Researcher: The target is a helix-turn-helix domain-containing protein from Pseudomonas.

Target sequence: MKAASAFSKQSRILAHLLAGESLNRFDAERLGDHCLPTTISSLTSRFGLLFQHEPEQVPNRFGGLTRVVRHSLPESQHGSARSVLVRMLEGKNLKVAA

Starting minibinder sequence: GDEEAIELLEYIRENLKSMSDEEKEEVFEEIFRLLPSASPKVREELATWFLILFVLPMYNKPIPEKRVKEYKKVLKELKKEEQ

Predicted structure:
């Protein structure tokens, strides 16, 4: 049923960050992204977007804490991220530059 | 005209995490209604939030054709503003 969603996981992750949200890997799993660091790295390498990374500890199901990284998009990158999102949404084919 | 759009944008920012699907539908209607009369800067911001909210489906529901048509118009609007 993937064709019905129309939006890649990269575009969904970017949209959340552009909205001002921050995400760790557990947040991203709820959005369908099972490897957030790879997704973030791909957005940087493909589009030059610069993200902030902050370590944090979150409770785990065993009564302890798990260390994760929280990713966010600084305000200085919002213009570039908007342009990237528009290009992703316009055509799933980013390899054709107009 | 821009006063109503600015109030809507503030509402979206403050309530993004708590908006129900029903509230999102109302916001889509309001964004699209306000777009034609908004100043260029405000129009760009309305269009940007339309796309953000459009991409963030809460439950991966099928997208109505009406919304798809609106989405395409918003994309064209943002491309014009980037010039």
């Amino acid at each position: 049923m993937k064709a019905a969603s129309a939006f890649s996981k990269q575009s969904r992750i970017l949209a959340h960050l552009l909205a001002g949200e921050s995400l760790n890997r557990f947040d991203a799993e709820r959005l369908g992204d099972h490897c957030l660091p790879t997704t973030i790295s791909s957005l940087t390498s493909r589009f030059g977007l610069l993200f902030q990374h902050e370590p944090e500890q979150v409770p785990n199901r065993f009564g302890g804490l798990t260390r994760v990284v929280r990713h966010s998009l600084p305000e200085s990158q919002h213009g570039s991220a908007r342009s990237v999102l528009v290009r992703m949404l316009e055509g799933k084919n980013l390899k054709v530059a107009a | 005209g821009d006063e109503e759009a600015i109030e809507l944008l503030e509402y979206i920012r403050e309530n993004l995490k708590s908006m129900s699907d029903e509230e999102k539908e109302e916001v889509f209607e309001e964004i699209f209604r306000l777009l034609p009369s908004a100043s260029p800067k405000v129009r760009e911001e309305l269009a940007t939030w339309f796309l953000i909210l459009f991409v963030l489906p809460m439950y991966n529901k099928p997208i109505p054709e009406k919304r798809v048509k609106e989405y395409k118009k918003v994309l064209k609007e943002l491309k014009k503003e980037e010039q």

Modeller: All structures and binding outcomes here are predicted by computation rather than measured.

Researcher: The first round changes the binder from T to V at position 48, L to R at 75 and K to R at 79. What happens?

Modeller: Predicted binding is greatly reduced, so the starting design remains the parent sequence. In the parent, binder T48 in helix 3 touches target R82. In helix 4, binder L75 rests against target V86, L89 and E90, and binder K79 forms a salt bridge with that glutamate. The variant cannot be placed reliably. Arginine may suit the largely nonpolar site of L75 poorly, but that substitution is not isolated.

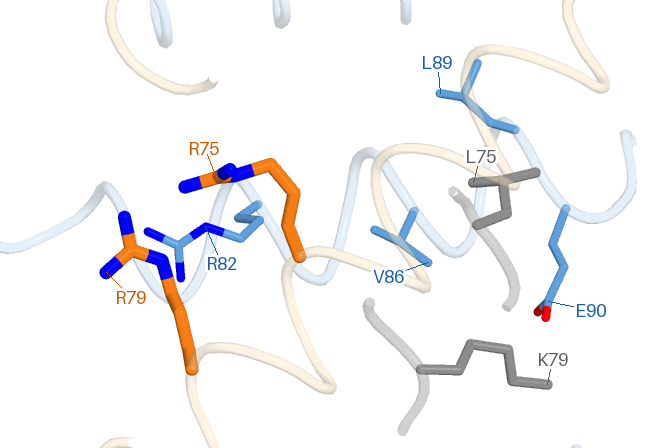
L to R at 75 and K to R at 79 overlaid on the parent pose near target R82, V86, L89 and E90, with old side chains gray, new ones orange and target residues blue. Here and below, any dashes link polar atoms that lie close in one sampled model; the text follows the consensus of the predictions, so the two can differ.

Researcher: What about W to L at position 49 and F to L at 54?

Modeller: That ranks far lower, with no dependable binding arrangement. In the parent's helix 3, W49 covers target A19 and F54 meets target F7. Leucine is still hydrophobic, but may not replace the broad surface of an aromatic ring.

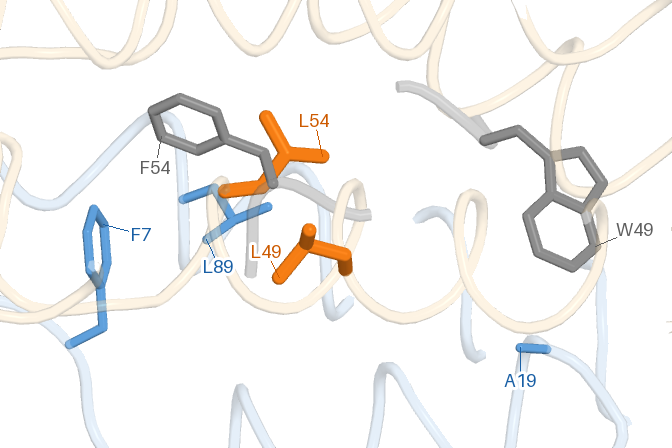
W to L at 49 and F to L at 54, with target F7, A19 and L89.

Researcher: And F to Y at position 54 with V to E at 55?

Modeller: This is expected to be a much weaker binder, and its position is uncertain. Both original residues contact target F7, and binder V55 also nestles against target R12, A15 and L89. Burying a carboxylate there is plausibly costly despite the nearby arginine, though the tyrosine could contribute too.

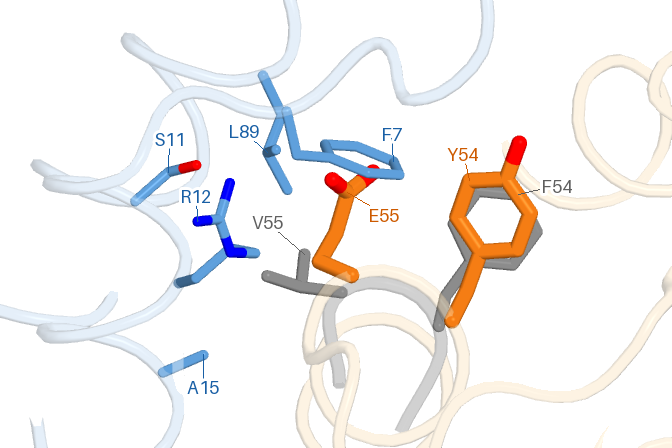
F to Y at 54 and V to E at 55 on the parent pose, with target F7, S11, R12, A15 and L89.

Researcher: How does L to N at position 16, L to A at 51 and E to L at 82 fare?

Modeller: It ranks lower. Binder N16, in helix 1, loses leucine's contact with target E21, and binder A51 only grazes target L89. Binder L82 trades a hydrogen bond to target S83 for packing against target S83 and V86. Elsewhere, binder I52 leaves target A19, while binder P62 and I63 gain contacts near the target's C terminus. The losses seem to outweigh the gains.

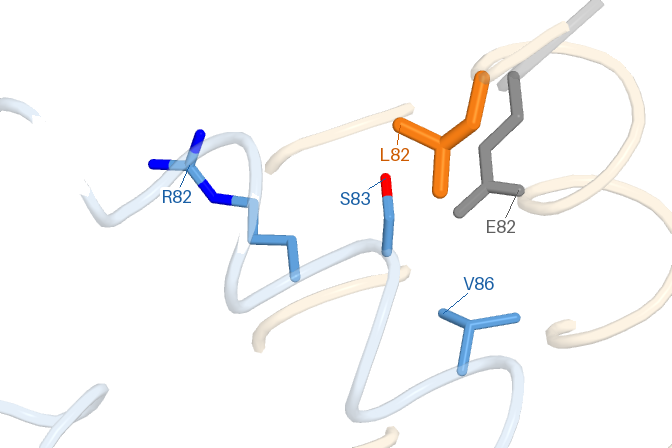
E to L at 82, with target R82, S83 and V86.

Researcher: What follows from L to P at position 16, L to F at 56 and K to A at 79?

Modeller: Predicted binding is sharply reduced, leaving no trustworthy complex. Proline may disturb binder helix 1, phenylalanine may crowd target A15 and H16 where binder loop residue L56 sits, and alanine cannot keep the salt bridge to target E90.

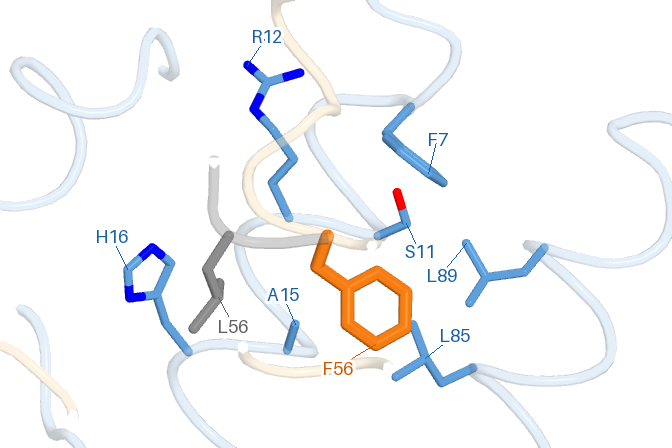
L to F at 56 on the parent pose, with target residues including R12, A15 and H16.

Researcher: What does V to Y at position 55 do alone?

Modeller: The design ranks far lower and has no reliable placement. Valine fits among target F7, R12, A15 and L89, in a space probably too tight for tyrosine. Together with the glutamate variant, this suggests a need for a small nonpolar side chain.

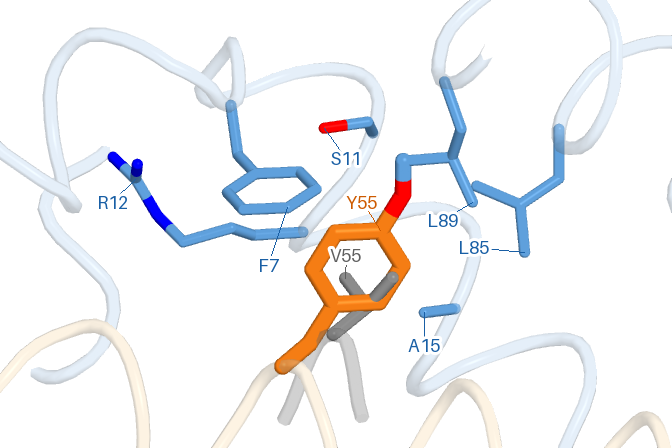
V to Y at 55, with target F7, S11, R12, A15, L85 and L89.

Researcher: Next comes E to R at position 44, W to L at 49 and Y to P at 71.

Modeller: A much weaker binder is expected, with uncertain contacts. Binder E44 pairs with target R82, which arginine would likely repel, and leucine offers target A19 less surface. Binder Y71 leans on target L89 and hydrogen bonds to its backbone, whereas proline lacks the hydroxyl and may kink helix 4.

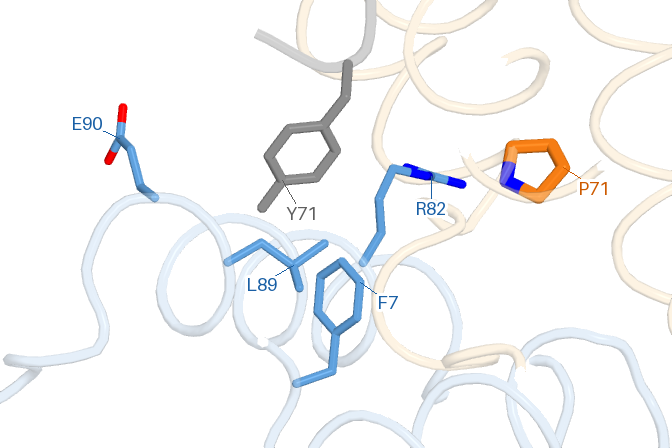
Y to P at 71 on the parent pose, with target F7, R82, L89 and E90.

Researcher: And W to F at position 49, I to E at 52 and L to W at 56?

Modeller: Predicted binding is greatly reduced, and no clear docking emerges. Binder I52 lies against target L18 and A19, whose side chains cannot compensate a charge. The altered shapes at binder positions 49 and 56 may also spoil the fit along that target helix.

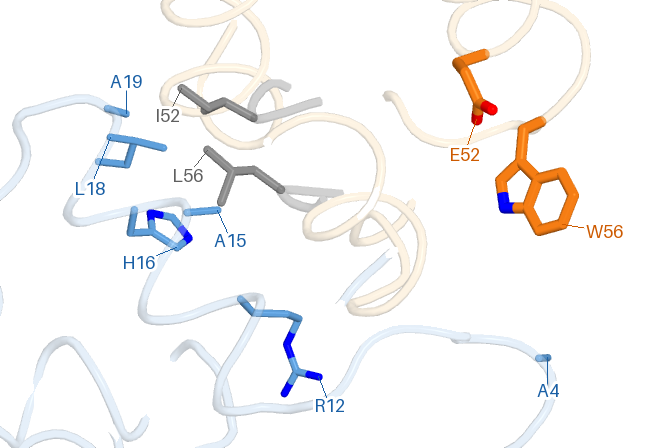
I to E at 52 and L to W at 56 on the parent pose, with target residues including A15, H16, L18 and A19.

Researcher: What about L to K at position 51, V to Y at 55 and L to Y at 56?

Modeller: It ranks far lower, without a credible bound structure. Tyrosine at binder position 55 already does that alone, so this round says little about lysine beside target L89 or tyrosine beside target A15 and H16.

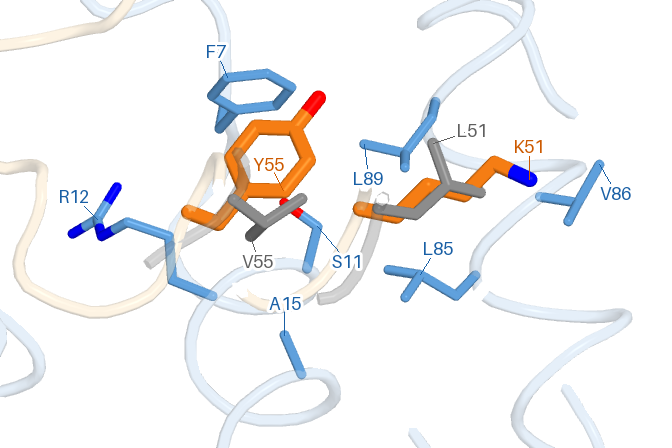
L to K at 51 and V to Y at 55 on the parent pose, with target residues including F7, A15, V86 and L89.

Researcher: How about E to K at position 26, W to I at 49 and V to A at 68?

Modeller: This is expected to be a far weaker binder, with its placement unresolved. Binder E26 and V68 have no persistent target contact in the parent, so losing tryptophan over target A19 is a plausible cause. Effects on the binder's own fold are also possible.

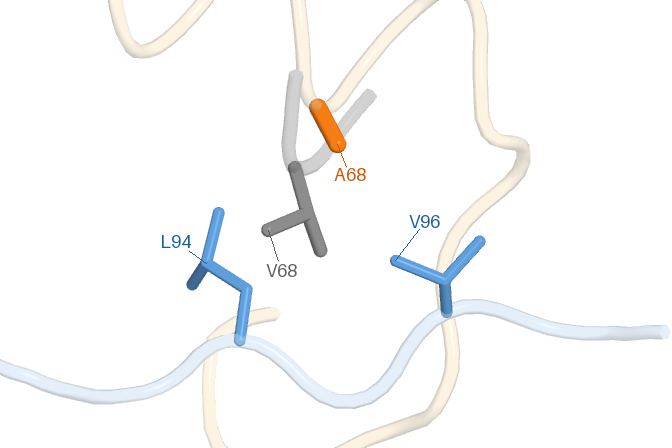
V to A at 68, with target L94 and V96.

Researcher: What happens with E to I at position 44, L to V at 56 and Y to F at 59?

Modeller: Predicted binding is improved, and this becomes the parent sequence. Binder I44 rests against target R82 instead of forming a salt bridge, perhaps using arginine's hydrocarbon stem. Binder V56 keeps the contacts with target A15 and H16 using less bulk. Binder F59 brushes target A3, where tyrosine had no stable contact, and binder P62 reaches target A97. No single substitution can take the credit.

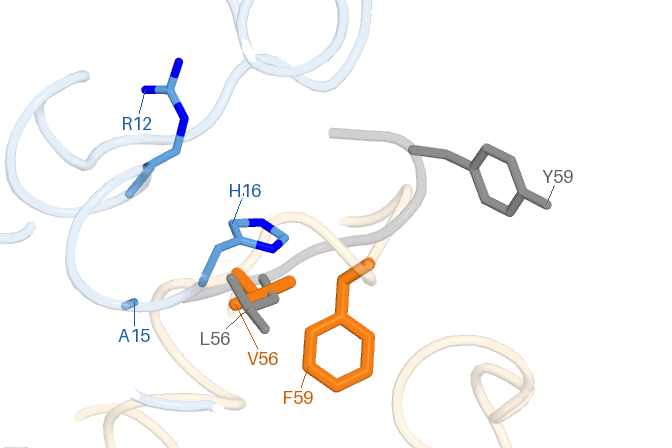
L to V at 56 and Y to F at 59, with target R12, A15 and H16.

Researcher: And Y to F at position 71?

Modeller: It ranks higher and is carried forward. Both rings sit among target F7, L89 and L94, so the contacts alone do not explain the gain. In this parent, binder Y71 no longer shows its starting hydrogen bond, and removing an unpaired hydroxyl from nonpolar surroundings may help.

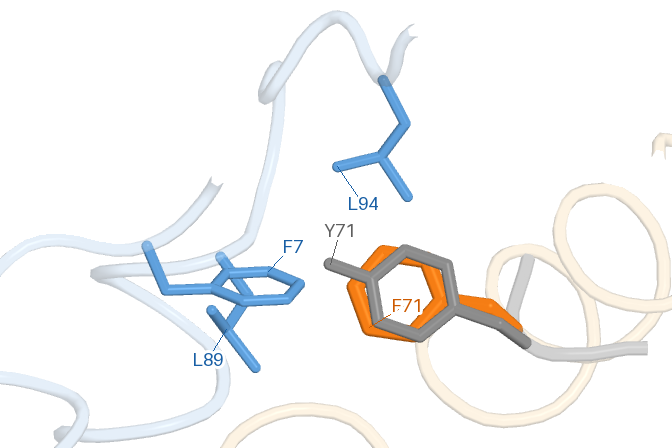
Y to F at 71, with target F7, L89 and L94.

Researcher: What about I to Y at position 44, N to Y at 60 and F to L at 71?

Modeller: Predicted binding is greatly reduced. Binder Y44 adds a hydrogen bond to target R82, and position 60 stays unengaged. However, binder L71 only skims target L94, giving up target F7 and L89. Packing is also lost between binder V68 and target L94, and between binder K79 and target E90. The missing ring at 71 is the likeliest cause.

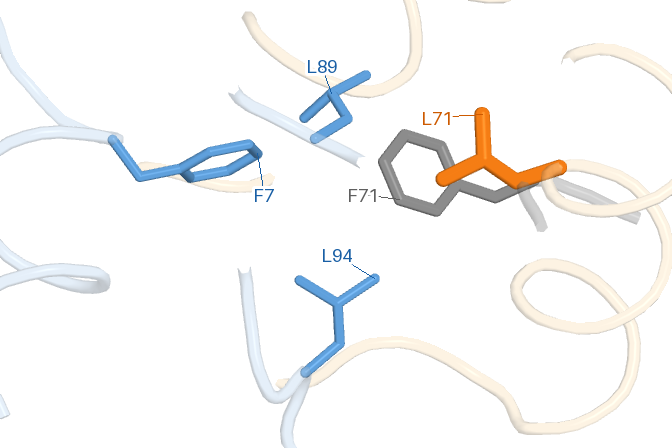
F to L at 71, with target F7, L89 and L94.

Researcher: Next is I to L at position 44, T to R at 48 and K to R at 79.

Modeller: That ranks far lower. Binder L44 loses touch with target R82. Binder T48 lay against target L18 and R82, and its replacement brings a positive charge close to that arginine, suggesting repulsion. Binder R79 preserves the salt bridge to target E90, and new contacts elsewhere apparently do not compensate.

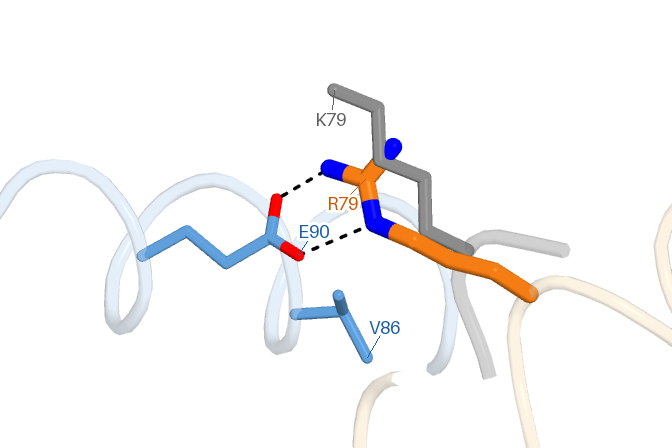
K to R at 79, with target V86 and E90.

Researcher: How does K to E at position 72 with E to M at 82 fare?

Modeller: It is expected to be a stronger binder, and both substitutions join the parent sequence. Binder E82 had a salt bridge to target R82 and a hydrogen bond to target S83. Methionine instead lies across target R82, S83 and V86. This flexible nonpolar contact may explain the gain, although the charge reversal at 72 could matter even without steady target contact.

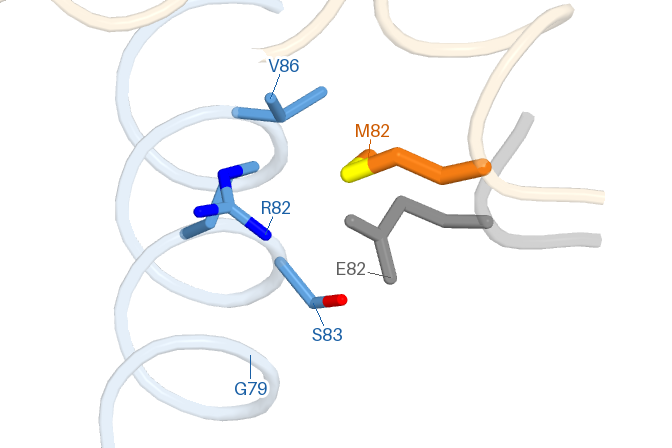
E to M at 82, with target G79, R82, S83 and V86.

Researcher: And K to P at position 17 with F to A at 54?

Modeller: Predicted binding is reduced. Binder P17 loses lysine's contact with target E21 and may strain helix 1. Binder F54 met target F7 and L94, whereas alanine scarcely reaches F7. Binder I63 gains contact with that ring, but seemingly cannot make up the difference.

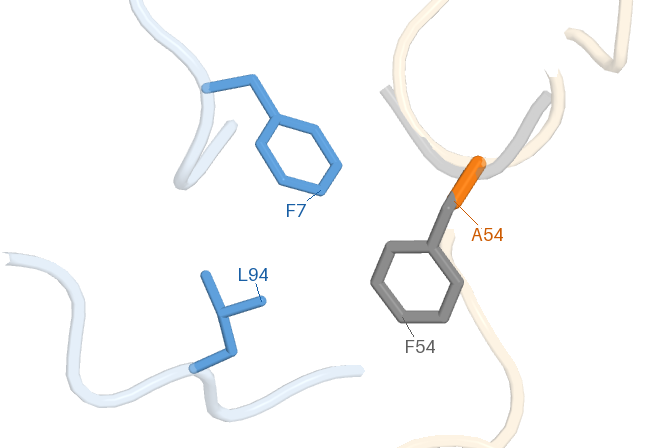
F to A at 54, with target F7 and L94.

Researcher: What about R to K at position 13, E to D at 29 and M to Y at 58?

Modeller: The variant ranks lower. None of the original residues contacts the target consistently. Afterwards, binder Y58 grazes target F7 and binder F59 meets target R12, which does not explain the decline.

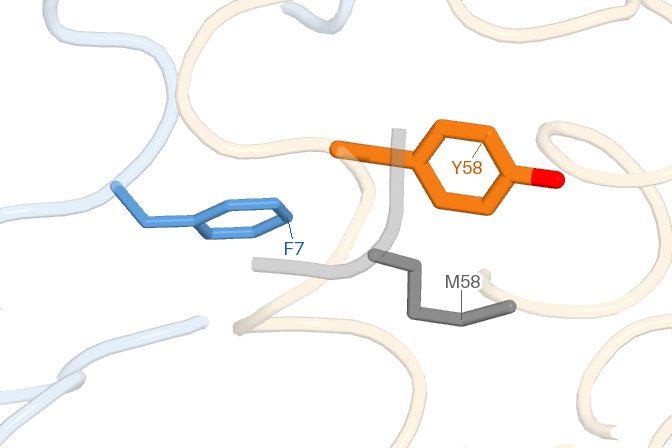
M to Y at 58 beside target F7, with the parent overlaid on the variant's pose.

Researcher: Which design is best overall?

Modeller: The one from round 15, which ranks far higher than the start and has a confidently predicted interface. It carries E to I at position 44, L to V at 56, Y to F at 59, Y to F at 71, K to E at 72 and E to M at 82.

Final sequence: GDEEAIELLEYIRENLKSMSDEEKEEVFEEIFRLLPSASPKVRIELATWFLILFVVPMFNKPIPEKRVKEFEKVLKELKKEMQ

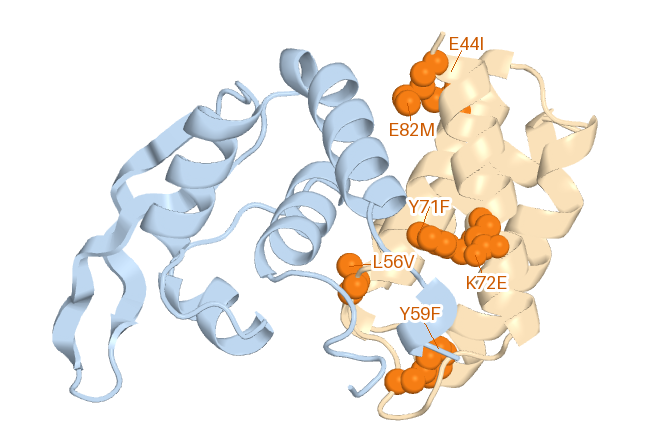
The final complex, with the target pale blue, the binder pale orange and side chains that differ from the start as orange spheres.

Researcher: What does this target want from a binder?

Modeller: The predictions favor a closely fitted, mostly nonpolar face built from binder helices 3 and 4 and their connecting loop. Compact V55 and V56 sit beside target A15, while binder I52 and W49 cover the patch around target L18 and A19. Binder F54 and F71 supply aromatic rings against target F7 and L94. Binder L51, L75 and L78 line the surface around target V86 and L89.

At the edges, the predictions favor uncharged I44, T48 and M82 around target R82, and retain a positive binder K79 opposite target E90, with binder L16 and K17 against target E21.

They disfavor bulk at binder position 55, charges within the nonpolar face, a positive side chain facing target R82, loss of the rings at binder positions 49, 54 and 71, and proline in the helices. Only the preferences for valine over tyrosine at 55 and phenylalanine over tyrosine at 71 rest on single substitutions. The others are inferred from combined changes and modelled contacts.